Biochemist: The target is peptidyl-tRNA hydrolase and the binder is a nanobody, each numbered sequentially along the chain shown.
Target sequence: MKQVIVVRSDLEMSKGKIAAQVAHASVIAAFEAYYNHREWFNEWWNSGQKKIVVKVRGEEELVKIYMEAISNGLPASIVRDAGLTELPPGTITAVAIGPAPDDRVDKLTGGLKLL
Starting nanobody sequence: QVQLVESGGGLVQAGGSLRLSCAASGRTSHLQDTGWFRQAQGKEREFVATIRRIFSPTYYTNSVKGRFTISRDDATNTVYLQMNSLKPEDTAIYYCAATNVYSPDNPELEELYDYWGQGTQVTVSS

Folding the sequences together gives this model.
């Protein structure tokens, strides 16, 4: 079981802002699994909550990954930033996939580079 | 795709009550926020209320607090706005709005909502 969090490499975010966006995405996706895939959540929770952070070049790739996760019935979240003065309000910043079986998450995210 | 259909609008006397319904259909399983905005003639659309998916927290604009109650029925994918103690200034077109996207800060900004209904008229007479 793992969760993969996908961030954008085309945005200028501080390390702290990136970490906060990852955290938002991670928590919301975990609650999706808690309500809709309790067995996956329980295994992931009890085995150390493995998380991997990867990157994509822009919003289009990020939204595509989210839509594919939803279409495949995976726990997923998509997050906006509301606090950066340099970004338009409602800028999409991160997606989380899982917790879910490793092979299911890897089909969507296995080709992406680590952050 | 998510489709939103409002119902329950109409004409009511001041002090009266109405219950608006917003039925959601399509890919509704990941809606994060569902809420209500309103637009009076000649004015900009304004936030009224929203309910979030996780733990169902609710948010209201100050002018409706204590009078309006937002709620959700997950079995029917319907969000309700119970409007009590209605005033003439509540007269507006009421729009249901929803989004899949989690926003950590303020659910009151209309640009954060991706799906919109056609609106239902509420008219409060004196």
């Amino acid at each position: 079981m793992k969760q993969v969090i996908v961030v954008r490499s085309d945005l200028e975010m501080s390390k702290g802002k990136i970490a906060a966006q990852v955290a938002h995405a991670s928590v919301i996706a975990a609650f999706e699994a808690y309500y809709n895939h309790r067995e996956w959540f329980n295994e992931w929770w009890n085995s150390g909550q493995k998380k991997i952070v990867v990157k994509v070049r822009g919003e289009e790739e990020l939204v595509k990954i989210y839509m594919e996760a939803i279409s495949n019935g995976l726990p997923a979240s998509i997050v906006r930033d509301a606090g950066l003065t340099e970004l338009p309000p409602g800028t999409i910043t991160a997606v989380a996939i899982g917790p879910a079986p490793d092979d299911r998450v890897d089909k969507l995210t296995g080709g992406l580079k680590l952050l | 795709q998510v489709q939103l259909v409002e119902s329950g609008g109409g004409l009511v006397q001041a002090g009266g009550s109405l219950r608006l319904s917003c039925a959601a259909s399509g890919r509704t399983s990941h809606l994060q926020d569902t809420g209500w905005f309103r637009q009076a003639q000649g004015k900009e659309r304004e936030f009224v209320a929203t309910i979030r998916r996780i733990f169902s927290p609710t948010y209201y604009t100050n002018s409706v607090k204590g009078r309006f109650t937002i709620s959700r029925d997950d079995a029917t994918n319907t969000v309700y706005l119970q409007m009590n103690s209605l005033k003439p200034e509540d007269t507006a077109i009421y729009y249901c709005a929803a989004t899949n996207v989690y926003s950590p800060d303020n659910p009151e900004l209309e640009e954060l909502y991706d799906y919109w209904g056609q609106g239902t008229q509420v008219t409060v007479s004196s």
Every structure and binding outcome we discuss is computed by a predictive model, not measured in a laboratory.
Start with I54->F. In the starting design, I54 sits in CDR2 and packs against the target's F31 and Y35. Is this mutant a better binder, a worse one, or equivalent?

Structural biologist: A better binder, by prediction, so I54->F is carried forward. F54 still packs on F31 and Y35, and now also reaches the target's I28 and E32. The likely reason is that a larger, aromatic side chain covers more of this largely aromatic and greasy patch.

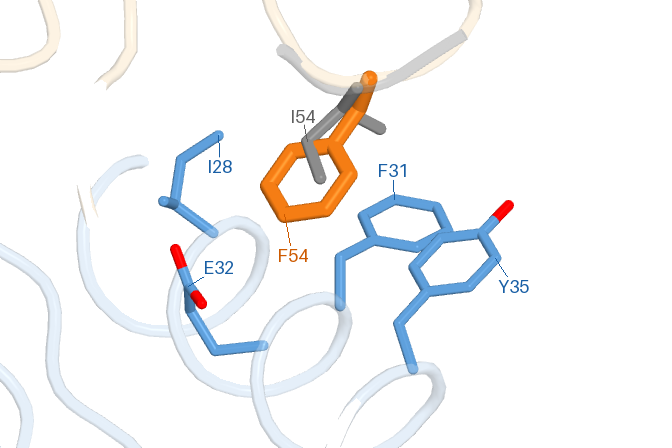
Close-up of I54->F, with the old side chain in gray, the new one in orange and the target's I28, F31, E32 and Y35 in blue. Dashes in these pictures mark polar contacts in a single prediction; the text counts only contacts that most of the models share.

Biochemist: Next is V101->A in CDR3. V101 packs on the target's I78, V79 and R80. I'm tempted to drop this mutant from the panel. Would that mean missing a better binder?

Structural biologist: Yes, keep it; it is predicted to bind better and becomes the running best. A101 gives up V79 but stays against I78 and R80. Nearby, the side chain of the binder's S103 gains an H-bond to the backbone of R80, while L112 loses its own backbone H-bond to that residue. Contacts are both won and lost, so they don't settle the matter, but a smaller side chain may let the loop sit better here.

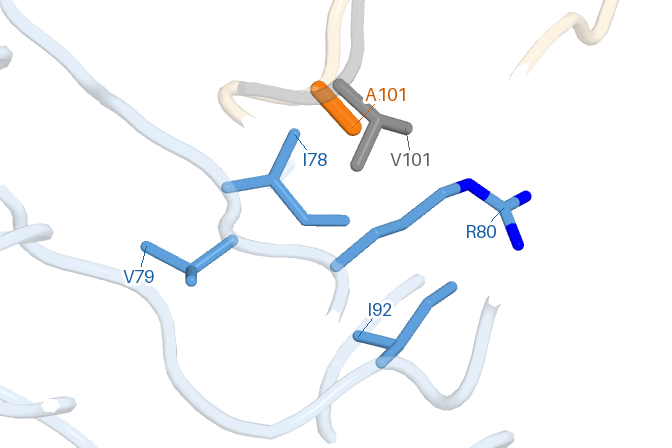
Close-up of V101->A, with the target's I78, V79, R80 and I92 drawn.

Biochemist: Y102, also in CDR3, packs on the target's H24 and I28, and its backbone pairs with the backbones of I78 and R80. Does Y102->D leave binding intact?

Structural biologist: No, the model expects it to impair binding, so the running best stays. D102 keeps the backbone pairing, still touches H24 and I28, and even adds an H-bond to H24. What it lacks is the aromatic ring. My inference is that a small, charged side chain is a poor replacement next to greasy I28, and the extra H-bond doesn't make up for it.

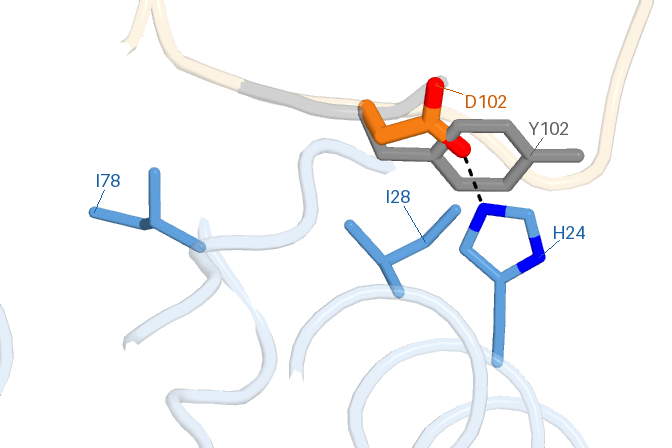
Close-up of Y102->D, with the target's H24, I28 and I78 drawn.

Biochemist: Then take Y102->F at the same position, which keeps the ring and removes only the hydroxyl. Better binder, worse binder, or equivalent?

Structural biologist: Equivalent, as modelled, so it isn't carried forward. F102 packs on H24 and I28 just as the tyrosine does, and the backbone H-bonds to I78 and R80 persist. The hydroxyl makes no H-bond to the target in the running best, which probably explains why losing it costs so little.

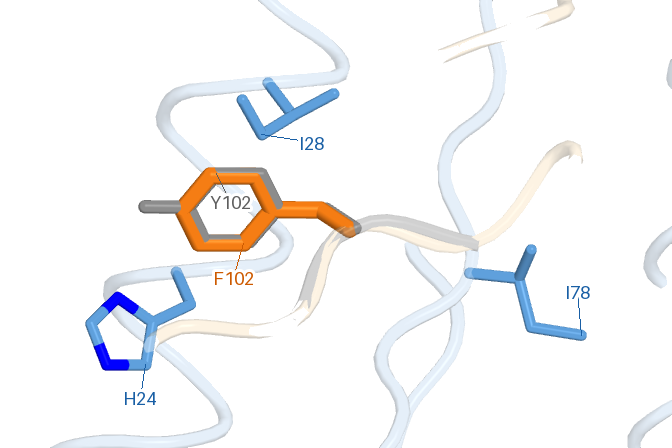
Close-up of Y102->F, with the target's H24, I28 and I78 drawn.

Biochemist: D105 in CDR3 packs on the target's A82 and L84, but its negative charge lies close to that of D81. If I drop D105->E from the panel, do I lose a better binder?

Structural biologist: No, it is predicted to bind about the same, and the running best is unchanged. E105 lets go of L84, keeps A82 and adds a side-chain H-bond to A82's backbone. It also keeps the negative charge near D81, so the gain and the drawbacks may roughly cancel.

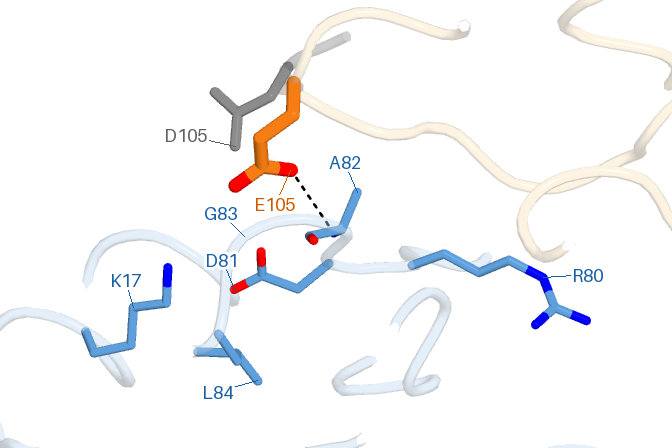
Close-up of D105->E, with the target's K17, R80, D81, A82, G83 and L84 drawn.

Biochemist: Now a double mutant, R27->Q + F54->Y. R27, in CDR1, packs on the target's S71; F54 packs on I28, F31, E32 and Y35. Does the pair leave binding intact?

Structural biologist: Yes, essentially untouched in the predictions, so neither mutation is adopted. Q27 has no lasting contact with the target. Y54 holds on to F31 and Y35, loses its packing on I28, and forms an H-bond to E32. Tyrosine is still aromatic, which may be why the patch accepts it, but the two mutations come together and their separate effects can't be read.

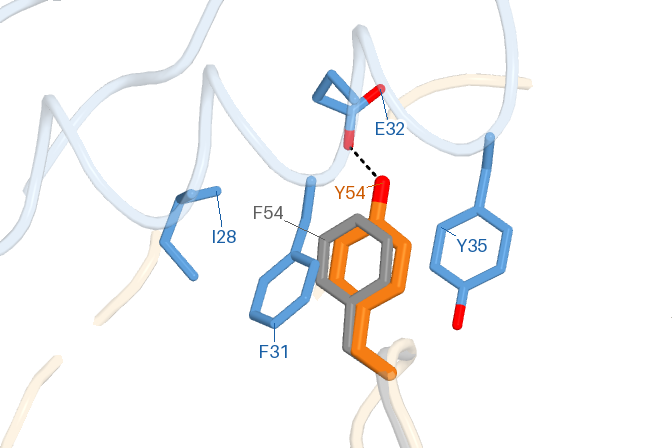
Close-up of F54->Y, with the target's I28, F31, E32 and Y35 drawn.

Biochemist: L109 in CDR3 makes only slight contact with the target's A82 and P89. Is L109->V a better binder, a worse binder, or equivalent?

Structural biologist: Equivalent, on the computed evidence, and the running best stands. V109 grazes the same two residues. Swapping one greasy side chain for a slightly smaller one, where there is little contact to begin with, plausibly changes little.

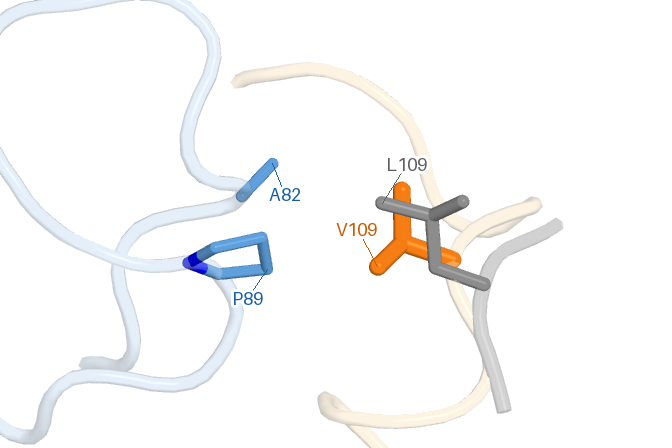
Close-up of L109->V, with the target's A82 and P89 drawn.

Biochemist: Another pair: F54->L + A101->F. F54 packs on the target's I28, F31, E32 and Y35, and A101 on I78 and R80. I'm tempted to leave this mutant out. Would I miss a better binder?

Structural biologist: No, drop it; predicted binding declines sharply. L54 keeps I28, F31 and Y35 but loses E32. F101 still packs on I78 and R80 and now reaches I92 as well. So there is no shortage of contacts, and they don't explain the size of the fall. The pair removes an aromatic ring at 54 and puts a bulky one at 101, and either change, or both, could be responsible.

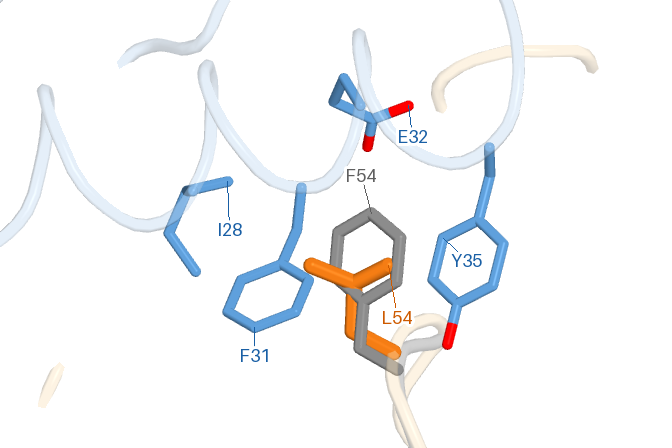
Close-up of F54->L, with the target's I28, F31, E32 and Y35 drawn.

Biochemist: S103->R + D114->Y changes two CDR3 residues that both meet the target's R80. The S103 side chain H-bonds to R80's backbone, and D114 forms a salt bridge with R80. Does this mutant leave binding intact?

Structural biologist: No, it is expected to impair binding badly, and the running best stays. R103 merely brushes R80, and the H-bond is gone. Y114 packs on R80 and H-bonds to it, but the salt bridge is lost. The pair swaps a negative charge for a neutral side chain and adds a positive one near a positively charged residue, which likely hurts. How much each mutation contributes remains unknown.

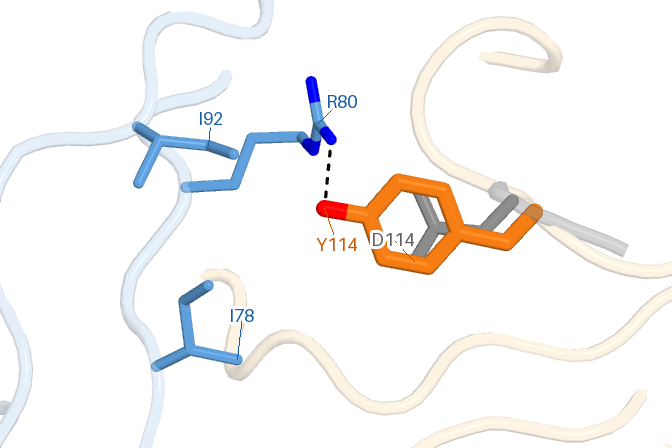
Close-up of D114->Y, with the target's I78, R80 and I92 drawn.

Biochemist: L112, in CDR3, lightly touches the target's R80, D81, A82 and G90. Is L112->A better, worse, or equivalent?

Structural biologist: Equivalent, according to the model, so leucine stays. A112 has only a faint contact with R80 left. Elsewhere, S103 loses its H-bond to R80's backbone and D105 loses its packing on A82, while the binder's E111 begins to pack on P89. The contacts alone would suggest some cost, so they don't fully explain the even result.

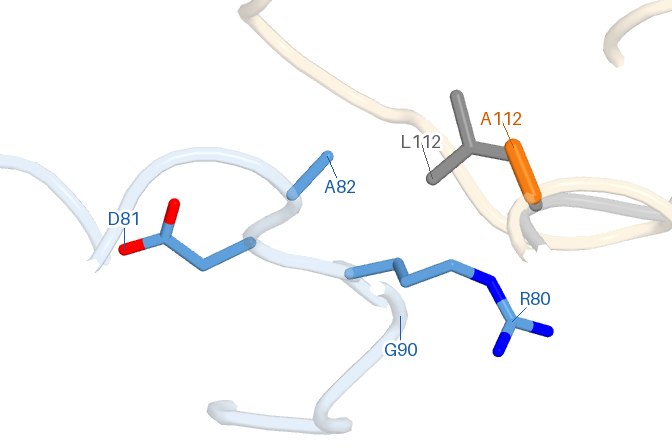
Close-up of L112->A, with the target's R80, D81, A82 and G90 drawn.

Biochemist: Back to D105, which packs on the target's A82 and L84 with its charge near D81. D105->N removes that charge at nearly the same size. Would dropping it from the panel cost us a better binder?

Structural biologist: No, it is predicted to bind about the same. N105 packs on A82 and L84 as before, now without the like charge facing D81. That repulsion is probably weak in this setting, since relieving it brings no visible benefit.

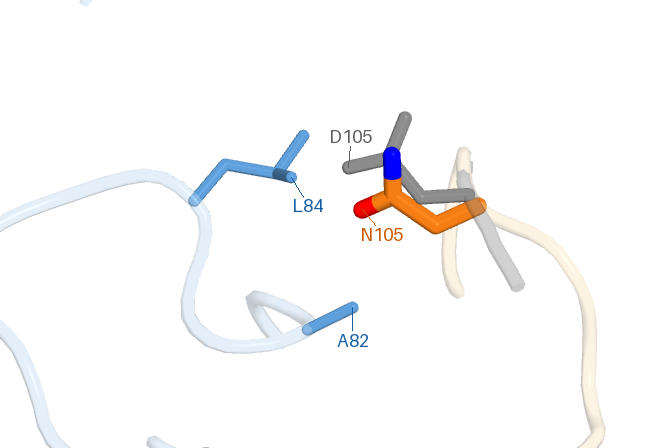
Close-up of D105->N, with the target's A82 and L84 drawn.

Biochemist: Next, R53->K + E111->Y. R53 in CDR2 forms a salt bridge with the target's E32, while E111 in CDR3 has slight contact with R80, P89 and G90. Does this pair leave binding intact?

Structural biologist: Yes, and the predictions say it improves it, so both mutations are carried forward. K53 keeps the salt bridge with E32. Y111 packs on A82, P89 and G90, and its side chain H-bonds to A82's backbone. The new contacts are all at 111, which suggests that a large aromatic side chain suits this surface, though no mutant separates the two changes.

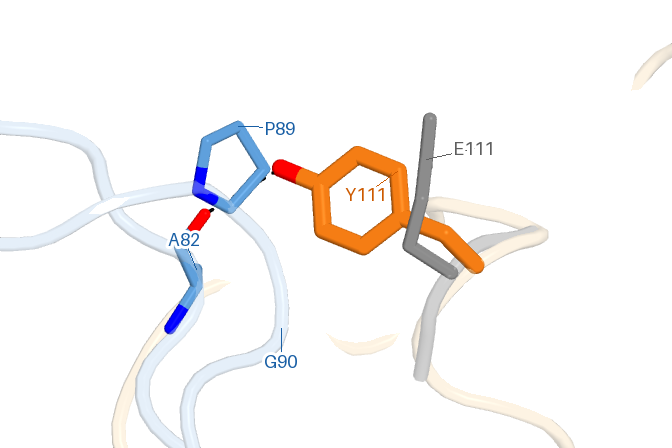
Close-up of E111->Y, with the target's A82, P89 and G90 drawn.

Biochemist: With K53 and Y111 in place, try Y102->F again. Y102 still packs on the target's H24 and I28 and pairs through its backbone with I78 and R80. Better, worse, or equivalent?

Structural biologist: Equivalent once more, as computed, and Y102 stays. F102 reproduces every one of those contacts. The ring is kept and only the hydroxyl goes, so the earlier inference holds in this background too.

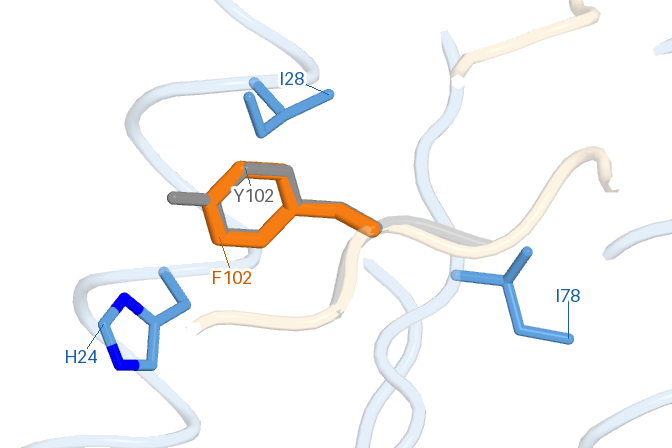
Close-up of Y102->F in the newer background, with the target's H24, I28 and I78 drawn.

Biochemist: H30 in CDR1 packs on the target's E32 and I70. I'm inclined to drop H30->V. Would that discard a better binder?

Structural biologist: No, predicted binding is about the same. V30 keeps I70 but loses E32, and the binder's N100 loses its contacts with the target's Y66. Valine is a natural partner for greasy I70, which may offset those losses, though the contacts don't prove it.

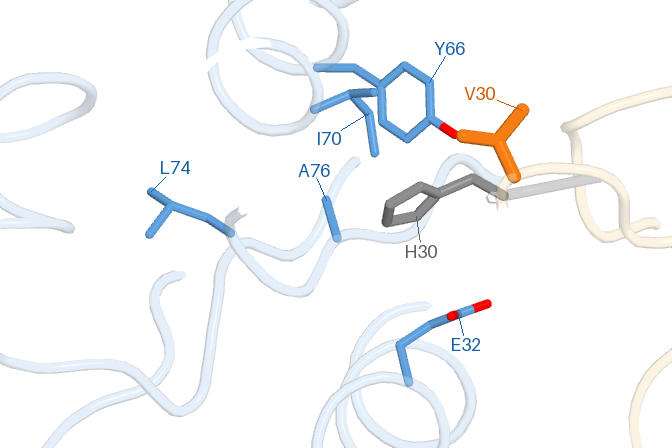
Close-up of H30->V, with the target's E32, Y66, I70, L74 and A76 drawn.

Biochemist: Last, D105->G. In the running best, D105 packs on the target's A82, H-bonds through its side chain to A82's backbone, and still sits near D81. Does removing the side chain leave binding intact?

Structural biologist: Yes, essentially untouched in the model's view, and D105 is retained. G105 has no lasting contact with the target. The lost contacts seem to matter little, perhaps because losing them also removes the like charge beside D81.

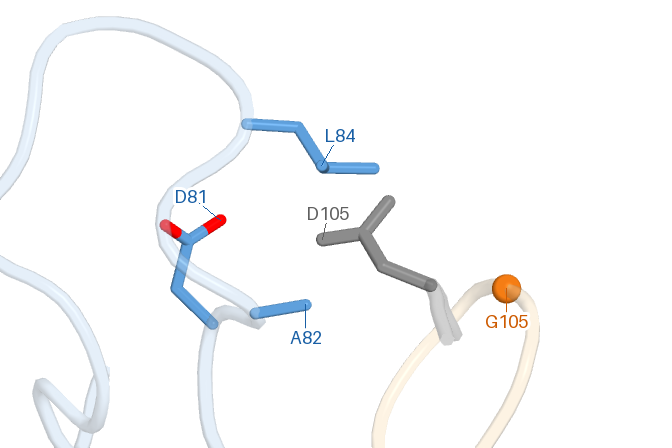
Close-up of D105->G, with the target's D81, A82 and L84 drawn.

Biochemist: So which design finishes as the overall best?

Structural biologist: The one carrying I54->F, V101->A, R53->K and E111->Y, which is predicted to bind far better than the starting design.
Final nanobody sequence: QVQLVESGGGLVQAGGSLRLSCAASGRTSHLQDTGWFRQAQGKEREFVATIRKFFSPTYYTNSVKGRFTISRDDATNTVYLQMNSLKPEDTAIYYCAATNAYSPDNPELEYLYDYWGQGTQVTVSS

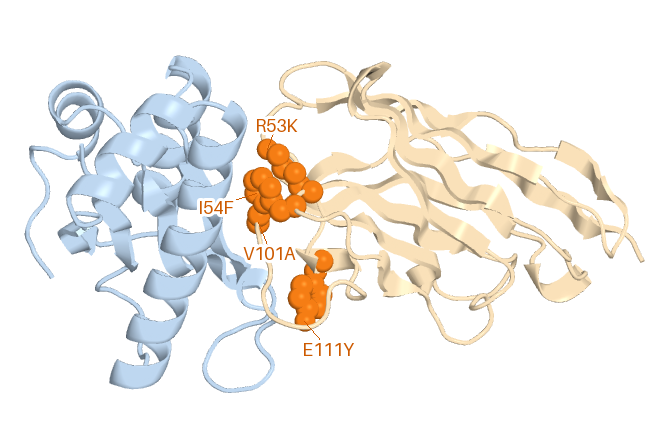
The whole final complex, with the target in pale blue, the binder in pale orange and the side chains that differ from the start as orange spheres.

Biochemist: What does this target want from a binder?

Structural biologist: The predictions favor an aromatic side chain at 54, against the target's I28, F31, E32 and Y35. Phenylalanine improves on isoleucine, and tyrosine holds level alongside R27->Q. Leucine appears only in a pair that fails badly, so its own effect is uncertain. At 102 they favor a ring beside H24 and I28: tyrosine and phenylalanine are equivalent, and aspartate is worse.

At 101, small is favored, with alanine better than valine; phenylalanine is suspect, but tested only in that same failing pair. At 53, a positive charge can pair with E32, and lysine keeps the salt bridge arginine makes. Tyrosine at 111 looks useful against A82, P89 and G90, though its gain is shared with K53.

Around R80, the safer course is to keep S103 and D114 and avoid adding positive charge, bearing in mind that those two were changed only together. Positions 30, 105, 109 and 112 tolerate the single changes tried, so they offer room to adjust other properties. Whether any of these designs really binds is still a question for experiment.